# Fitting a nanobody to a helix-turn-helix protein

Our story starts at an aspartate on a helix, where several residues of one nanobody loop converge. It belongs to our target, a DNA-binding helix-turn-helix protein from Bacillota.

Here is the target: MDYYEIGQRIRKIRKAHGLSQESLAERVGISNTHMSHIETGNTKLSLPVLVALADALDVCTDDFLHKRSTFVRSASIDAIIQILNACTTLQIKIIEDILKATKTSLDQHL

And here is the starting nanobody: EVQLLESGGGLVQPGGSLRLSCAASGFTLSDYNMSWVRQAPGKGPEWVSGIFINGSFTYYADSVKGRFTISRDNSKNTLYLQMNSLRAEDTAVYYCARMRLDDSPFDLAYRGQGTLVTVSS

We number each chain sequentially, without an antibody scheme, which makes that aspartate target D55. The binder's CDR2 loop gathers around it, CDR1 meets target E26 through V28, and CDR3 follows the target loop from G29 to S31. Every structure here is computed, and every verdict on binding is a prediction drawn from a modeled interface, not a measurement.

Mutations are always in the binder, and we compare each variant with the best so far, the working design.

## 1. D31Y, S56H, F57Y and L101S

We begin across all three loops. D31 grazes target R27, S56 hydrogen-bonds to target D55, F57 rests on target V51, and L101 touches target V49 while pairing backbones with G29. The variant is predicted to be very harmful. No reliable pose emerges, though losing leucine's hydrophobic bulk may contribute.

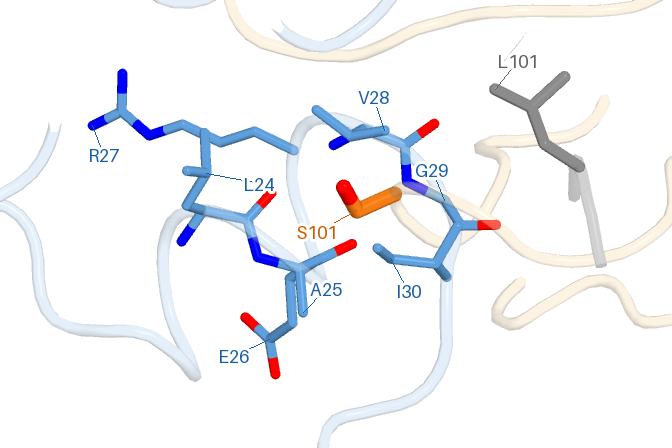
L101S overlaid on the earlier pose near target V28, G29 and I30, with the old side chain gray, the new one orange and the target blue. Dashes in these pictures mark polar contacts in a single prediction; the discussion ignores those that don't recur across predictions.

## 2. I53V, N54R, M99L and R100I

I53 lies against target R27 and A56, and both it and N54 hydrogen-bond to target D55. M99 skims target V28 and G29, while R100 leans on target G29 and I30. Together, the mutations are predicted to be harmful. The pose is uncertain, and we cannot single out a cause.

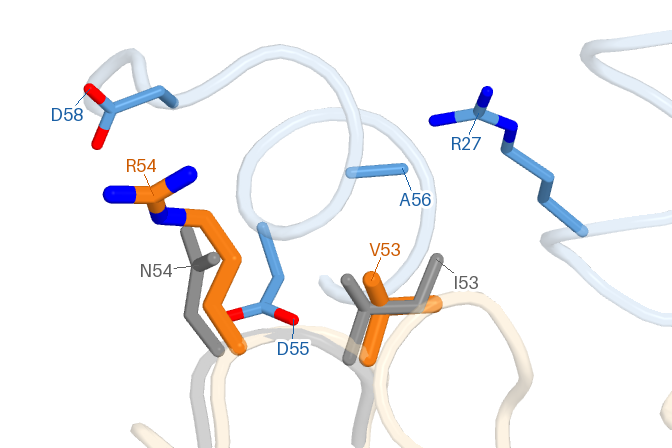
N54R and I53V beside target R27, D55, A56 and D58.

## 3. I53V

Now take I53V alone, shortening the side chain that meets target R27 and A56. This is predicted to be harmful, with no dependable pose. Valine is one carbon smaller and may fill the space less well.

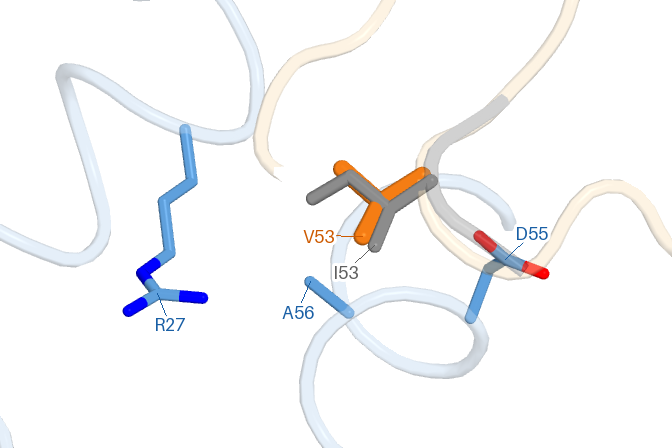
I53V with target R27, D55 and A56.

## 4. N54R, F57Y, R100P and L108F

N54 bonds to target D55, F57 covers target V51, and R100 meets target G29 and I30; L108 has no lasting partner. The set is predicted to be strongly harmful. It cannot be placed reliably, so proline distorting CDR3 is only one possibility.

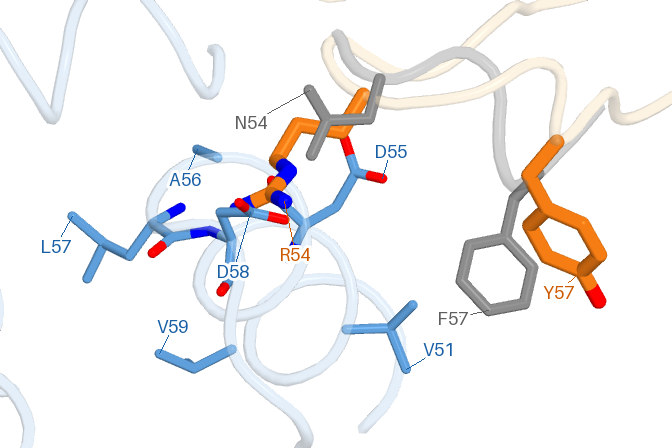
N54R and F57Y on the earlier pose, near target V51, D55 and D58.

## 5. D102T

D102 sits against target I30 and hydrogen-bonds to the backbone of target S31. Threonine here is predicted to be very harmful, leaving the pose unresolved. Aspartate's carboxylate probably suits this loop in a way a short, branched alcohol cannot.

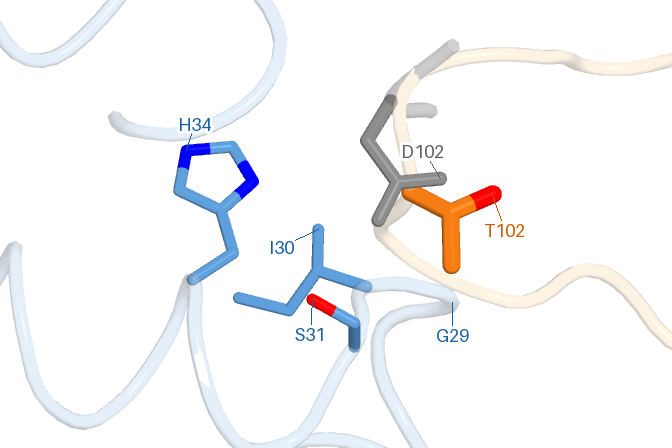
D102T on the earlier pose, near target I30, S31 and H34.

## 6. R100L

What about leucine for the arginine lying along target G29 and I30? It is predicted to be highly harmful. We get no trustworthy contacts, but a purely hydrophobic side chain may be a poor match here.

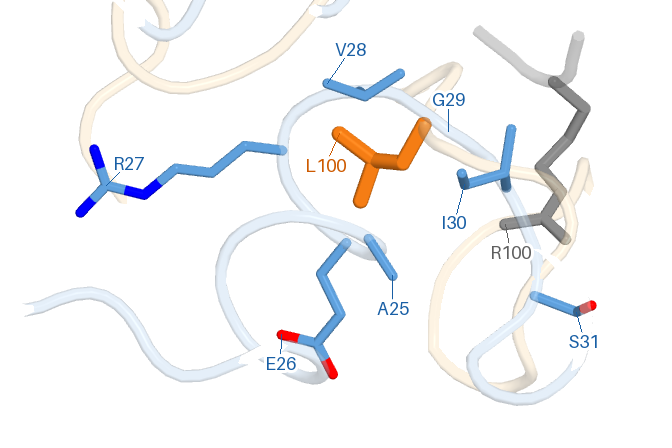
R100L on the earlier pose, near target G29 and I30.

## 7. Y32E, N33Q, F52G and S56T

Y32 rests on target E26 and R27, and N33 bonds to the target backbone at R27 and V28. F52 covers target V51, A52 and D55, and S56 bonds to that aspartate. The combination is predicted to be very harmful. No clear pose forms, plausibly because two aromatic packing surfaces disappear.

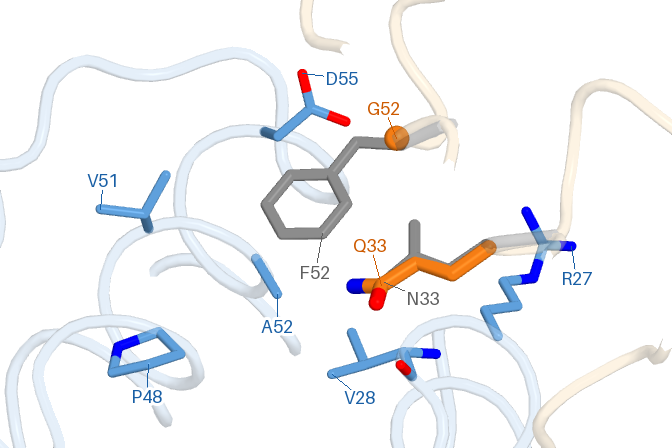
N33Q and F52G on the earlier pose, near target R27, V28, V51 and A52.

## 8. Y32T, I53E, G55N and R100S

Y32 and I53 both contact target R27, G55 brushes target D55, and R100 lies along target G29 and I30. Replacing them is predicted to be severely harmful. Without a firm pose we can only speculate, but the new glutamate might repel target D55.

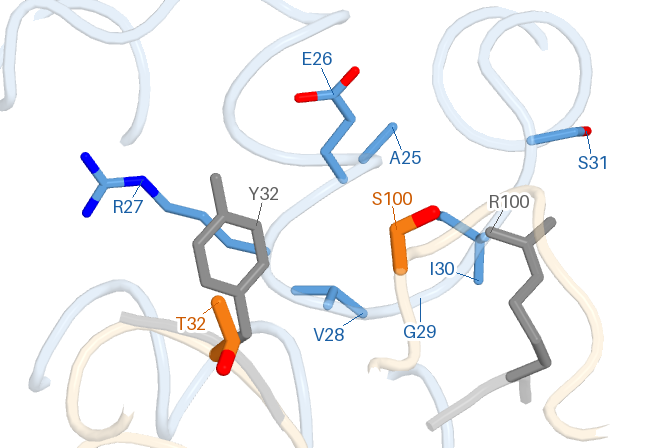
R100S and Y32T on the earlier pose, near target E26, R27, G29 and I30.

## 9. D31E, I53N, F57V and M99Y

D31 and M99 only graze the target, whereas I53 meets target R27 and A56, and F57 meets target V51. This variant is predicted to be very harmful. Its placement is uncertain; reduced hydrophobic packing in CDR2 could be responsible.

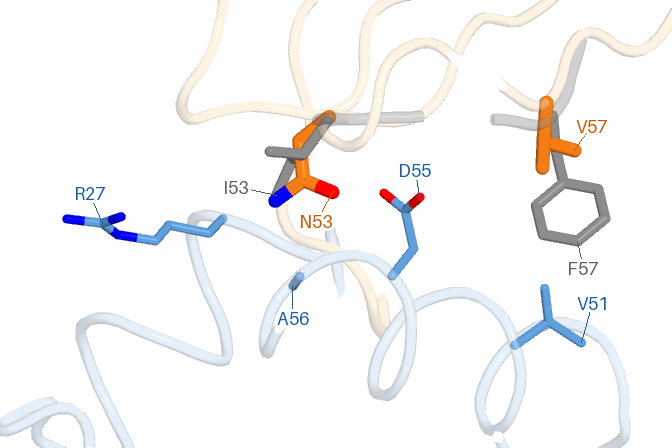
I53N and F57V on the earlier pose, near target R27, V51 and A56.

## 10. N54Y

N54 hydrogen-bonds to target D55 through both backbone and side chain. Tyrosine is predicted to be strongly harmful and gives no convincing pose. A rigid ring probably fits poorly into this polar arrangement.

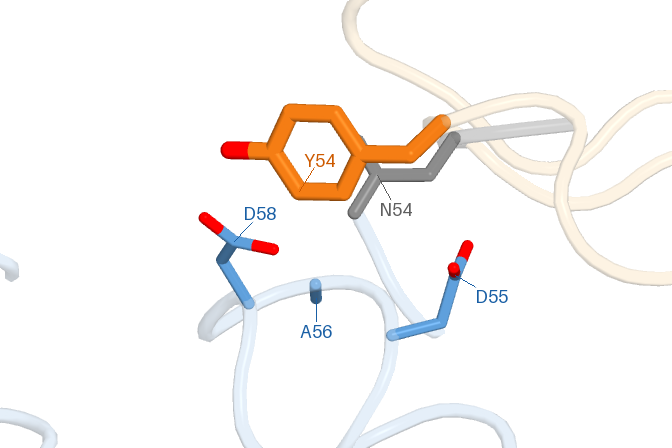
N54Y beside target D55, A56 and D58.

## 11. F52R, N54Y, G55R and F57Y

Here everything changes in CDR2, where F52 and F57 share target V51, N54 bonds to target D55, and G55 skims it. The result is predicted to be very harmful, with no settled pose. N54Y could suffice, given its effect alone, and a charge replacing F52 may add trouble.

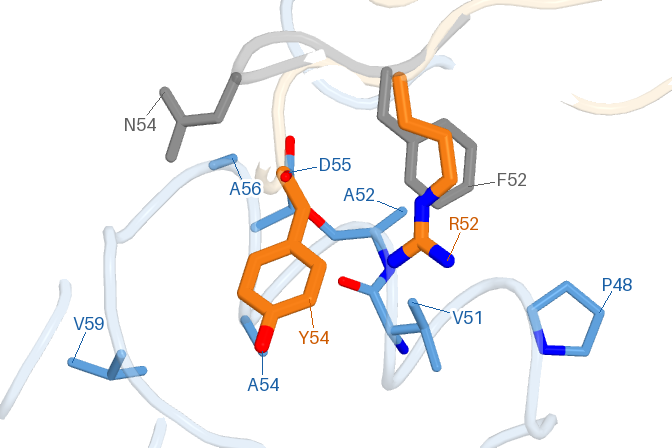
F52R and N54Y on the earlier pose, near target V51, A52 and D55.

## 12. S56T

Still working from the starting sequence, we add a methyl group to the serine that hydrogen-bonds to target D55. The mutation is predicted to be helpful, and it enters the working design. Yet T56 makes no steady contact with the target, so the contacts do not explain the gain.

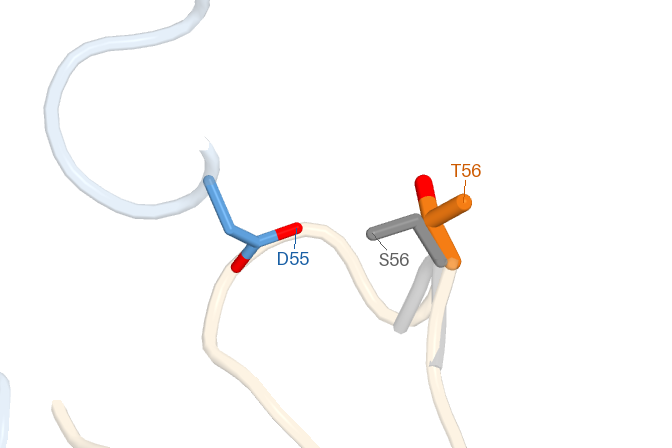
S56T beside target D55.

## 13. I53V

With T56 in place, we again shorten the isoleucine against target R27 and A56. This is predicted to be harmful. Valine keeps both partners and the backbone bond to target D55, so the cost may lie in a looser fit.

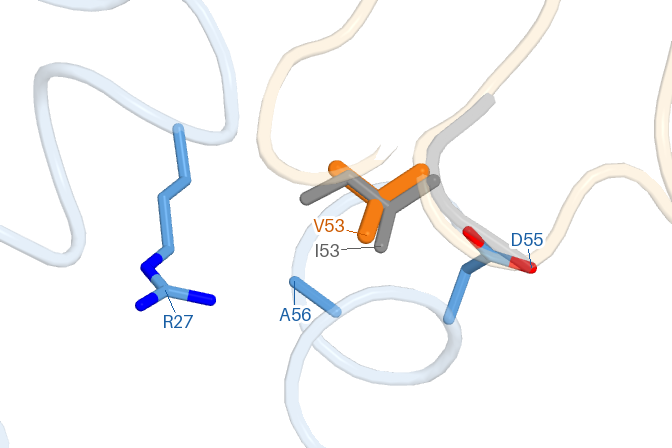
I53V among target R27, D55 and A56.

## 14. N33A, I53V, N54R and A109P

N33 bonds to the target backbone at R27 and V28, I53 touches target R27 and A56, and N54 engages target D55; A109 has no regular partner. The group is predicted to be helpful, and all four mutations carry forward.

A33 gives up the side-chain bond to target V28 but still rests against it and keeps its backbone bond to target R27. V53 retains isoleucine's partners. R54 holds target D55 and reaches target D58 with a salt bridge. Elsewhere, T56 gains hydrogen bonds to target D55, and L101 picks up target I30.

A flexible, positive arginine plausibly suits this acidic patch, but no variant isolates it. Notice also that I53V, unfavorable alone, may simply be a passenger.

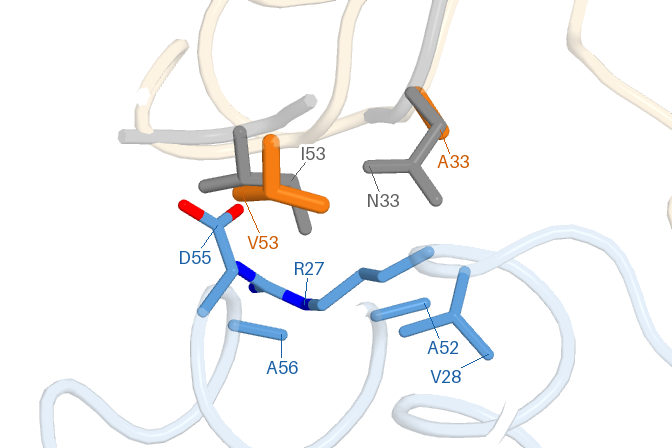
I53V and N33A with target R27, V28, D55 and A56.

## 15. R100D

In this working design, R100 only brushes target G29, I30 and S31. Reversing its charge is predicted to be very harmful, and the pose becomes unreliable. Such light contacts explain little, although repulsion from nearby target E26 is conceivable.

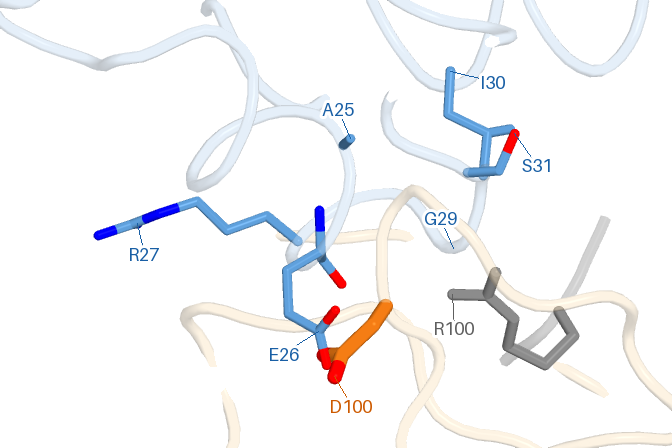
R100D on the earlier pose, near target E26, G29, I30 and S31.

## 16. D31W, G55K, Y59K and D102S

D31 now forms a salt bridge with target R27, and D102 hydrogen-bonds to target S31 and H34. G55 and Y59 lightly touch target D55 and P48, respectively. These mutations are predicted to be highly harmful. No credible pose remains, perhaps because both carboxylates are gone.

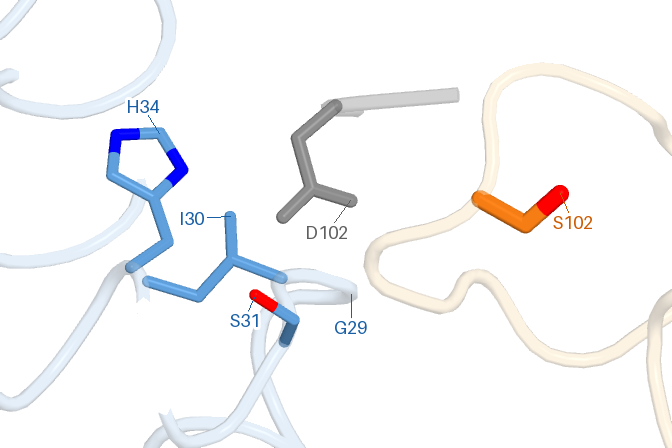
D102S on the earlier pose, near target I30, S31 and H34.

## 17. T56A, F57Y, L101F and D102F

T56 bonds to target D55, F57 covers target V51, L101 contacts target I30 and V49, and D102 bonds to target S31 and H34. The variant is predicted to be very harmful.

This time we can inspect the contacts. Y57 stays on target V51, and F101 adds target P48 and A52. But the new alanine keeps only a backbone bond to target D55, and F102 merely leans on target H34. Extra hydrophobic contact apparently fails to repay the lost hydrogen bonds.

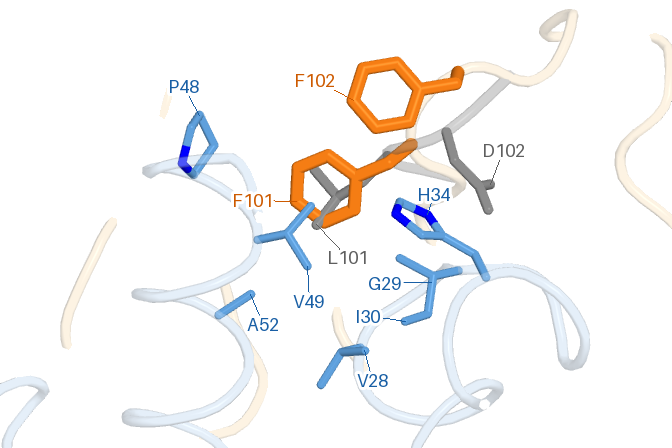
L101F and D102F with target I30, H34, P48, V49 and A52.

## 18. V53E, R98K, R100S and D102Y

V53 sits against target R27 and A56, R98 forms a salt bridge with target E26, R100 grazes the target loop, and D102 bonds to target S31 and H34. Changing all four is predicted to be severely harmful. The pose is indeterminate, but losing D102 is a reasonable suspect, given variant 5.

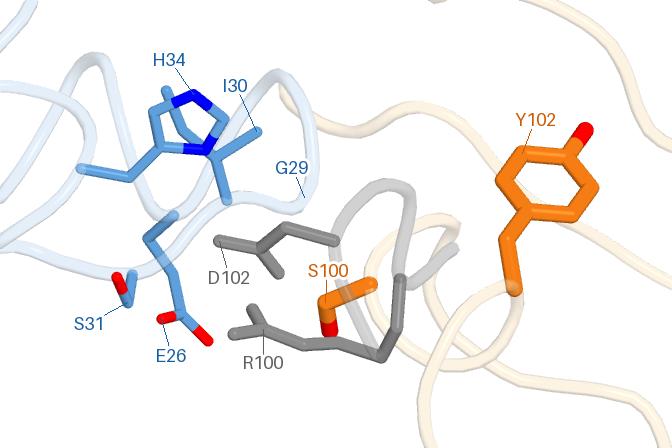
D102Y and R100S on the earlier pose, near target E26, I30, S31 and H34.

## 19. F57Y, T58I, R100N and S104P

F57 rests on target V51 and R100 skims target G29 through S31, while T58 and S104 have no persistent contacts. This set is predicted to be helpful, and it joins the working design.

Y57 keeps target V51, N100 just reaches target G29, and I58 and P104 gain no steady partners. R98 even loses its salt bridge to target E26. The contacts offer no clear explanation; proline might steady CDR3, but we cannot credit any one mutation.

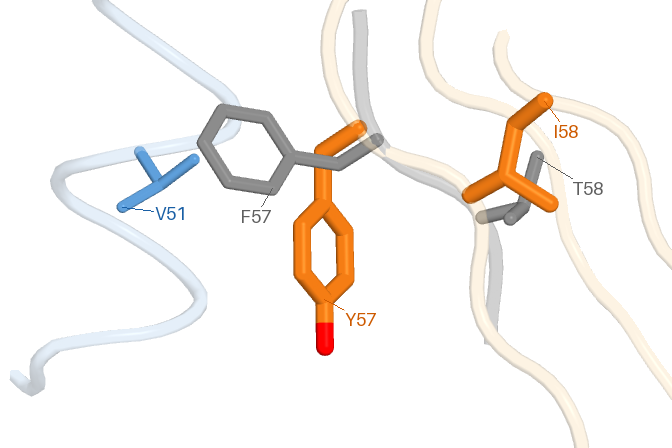
F57Y and T58I with target V51.

## What this target wants

Variant 19 is our best design overall: EVQLLESGGGLVQPGGSLRLSCAASGFTLSDYAMSWVRQAPGKGPEWVSGIFVRGTYIYYADSVKGRFTISRDNSKNTLYLQMNSLRAEDTAVYYCARMNLDDPPFDLPYRGQGTLVTVSS

It carries N33A, I53V, N54R, S56T, F57Y, T58I, R100N, S104P and A109P. It is predicted to be a large improvement on the start, with moderate confidence in the modeled interface.

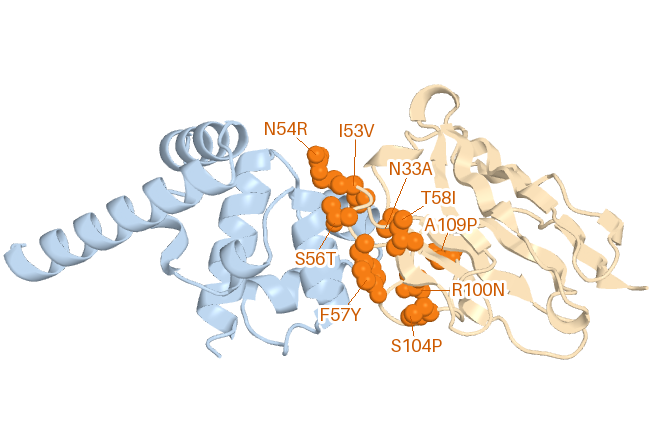
The final complex, with the target pale blue, the binder pale orange and side chains that differ from the start as orange spheres.

So what do we take home? The predictions favor a CDR2 that surrounds target D55 with backbone hydrogen bonds from binder positions 53 through 56, with threonine at 56 adding its hydroxyl. Around that center, they favor aromatics at binder 52 and 57 over target V51, and a branched hydrophobic residue at 53, where isoleucine beats valine in direct comparisons. Arginine is accommodated at binder 54 beside target D58, although their salt bridge is absent from the final model.

In CDR1, the favored design sets Y32 against target E26 and R27, pairs D31 with that arginine's charge, and bonds to its backbone through a small A33. In CDR3, it keeps L101 on target I30 and V49, with a backbone bond to target G29, and D102 hydrogen-bonded to target S31 and H34.

The predictions argue most directly against tyrosine at binder 54, leucine or aspartate at 100, and threonine at 102. Indeed, every variant that replaces D102 fares far worse, so they favor keeping that carboxylate and its hydrogen bonds over trading them for hydrophobic bulk.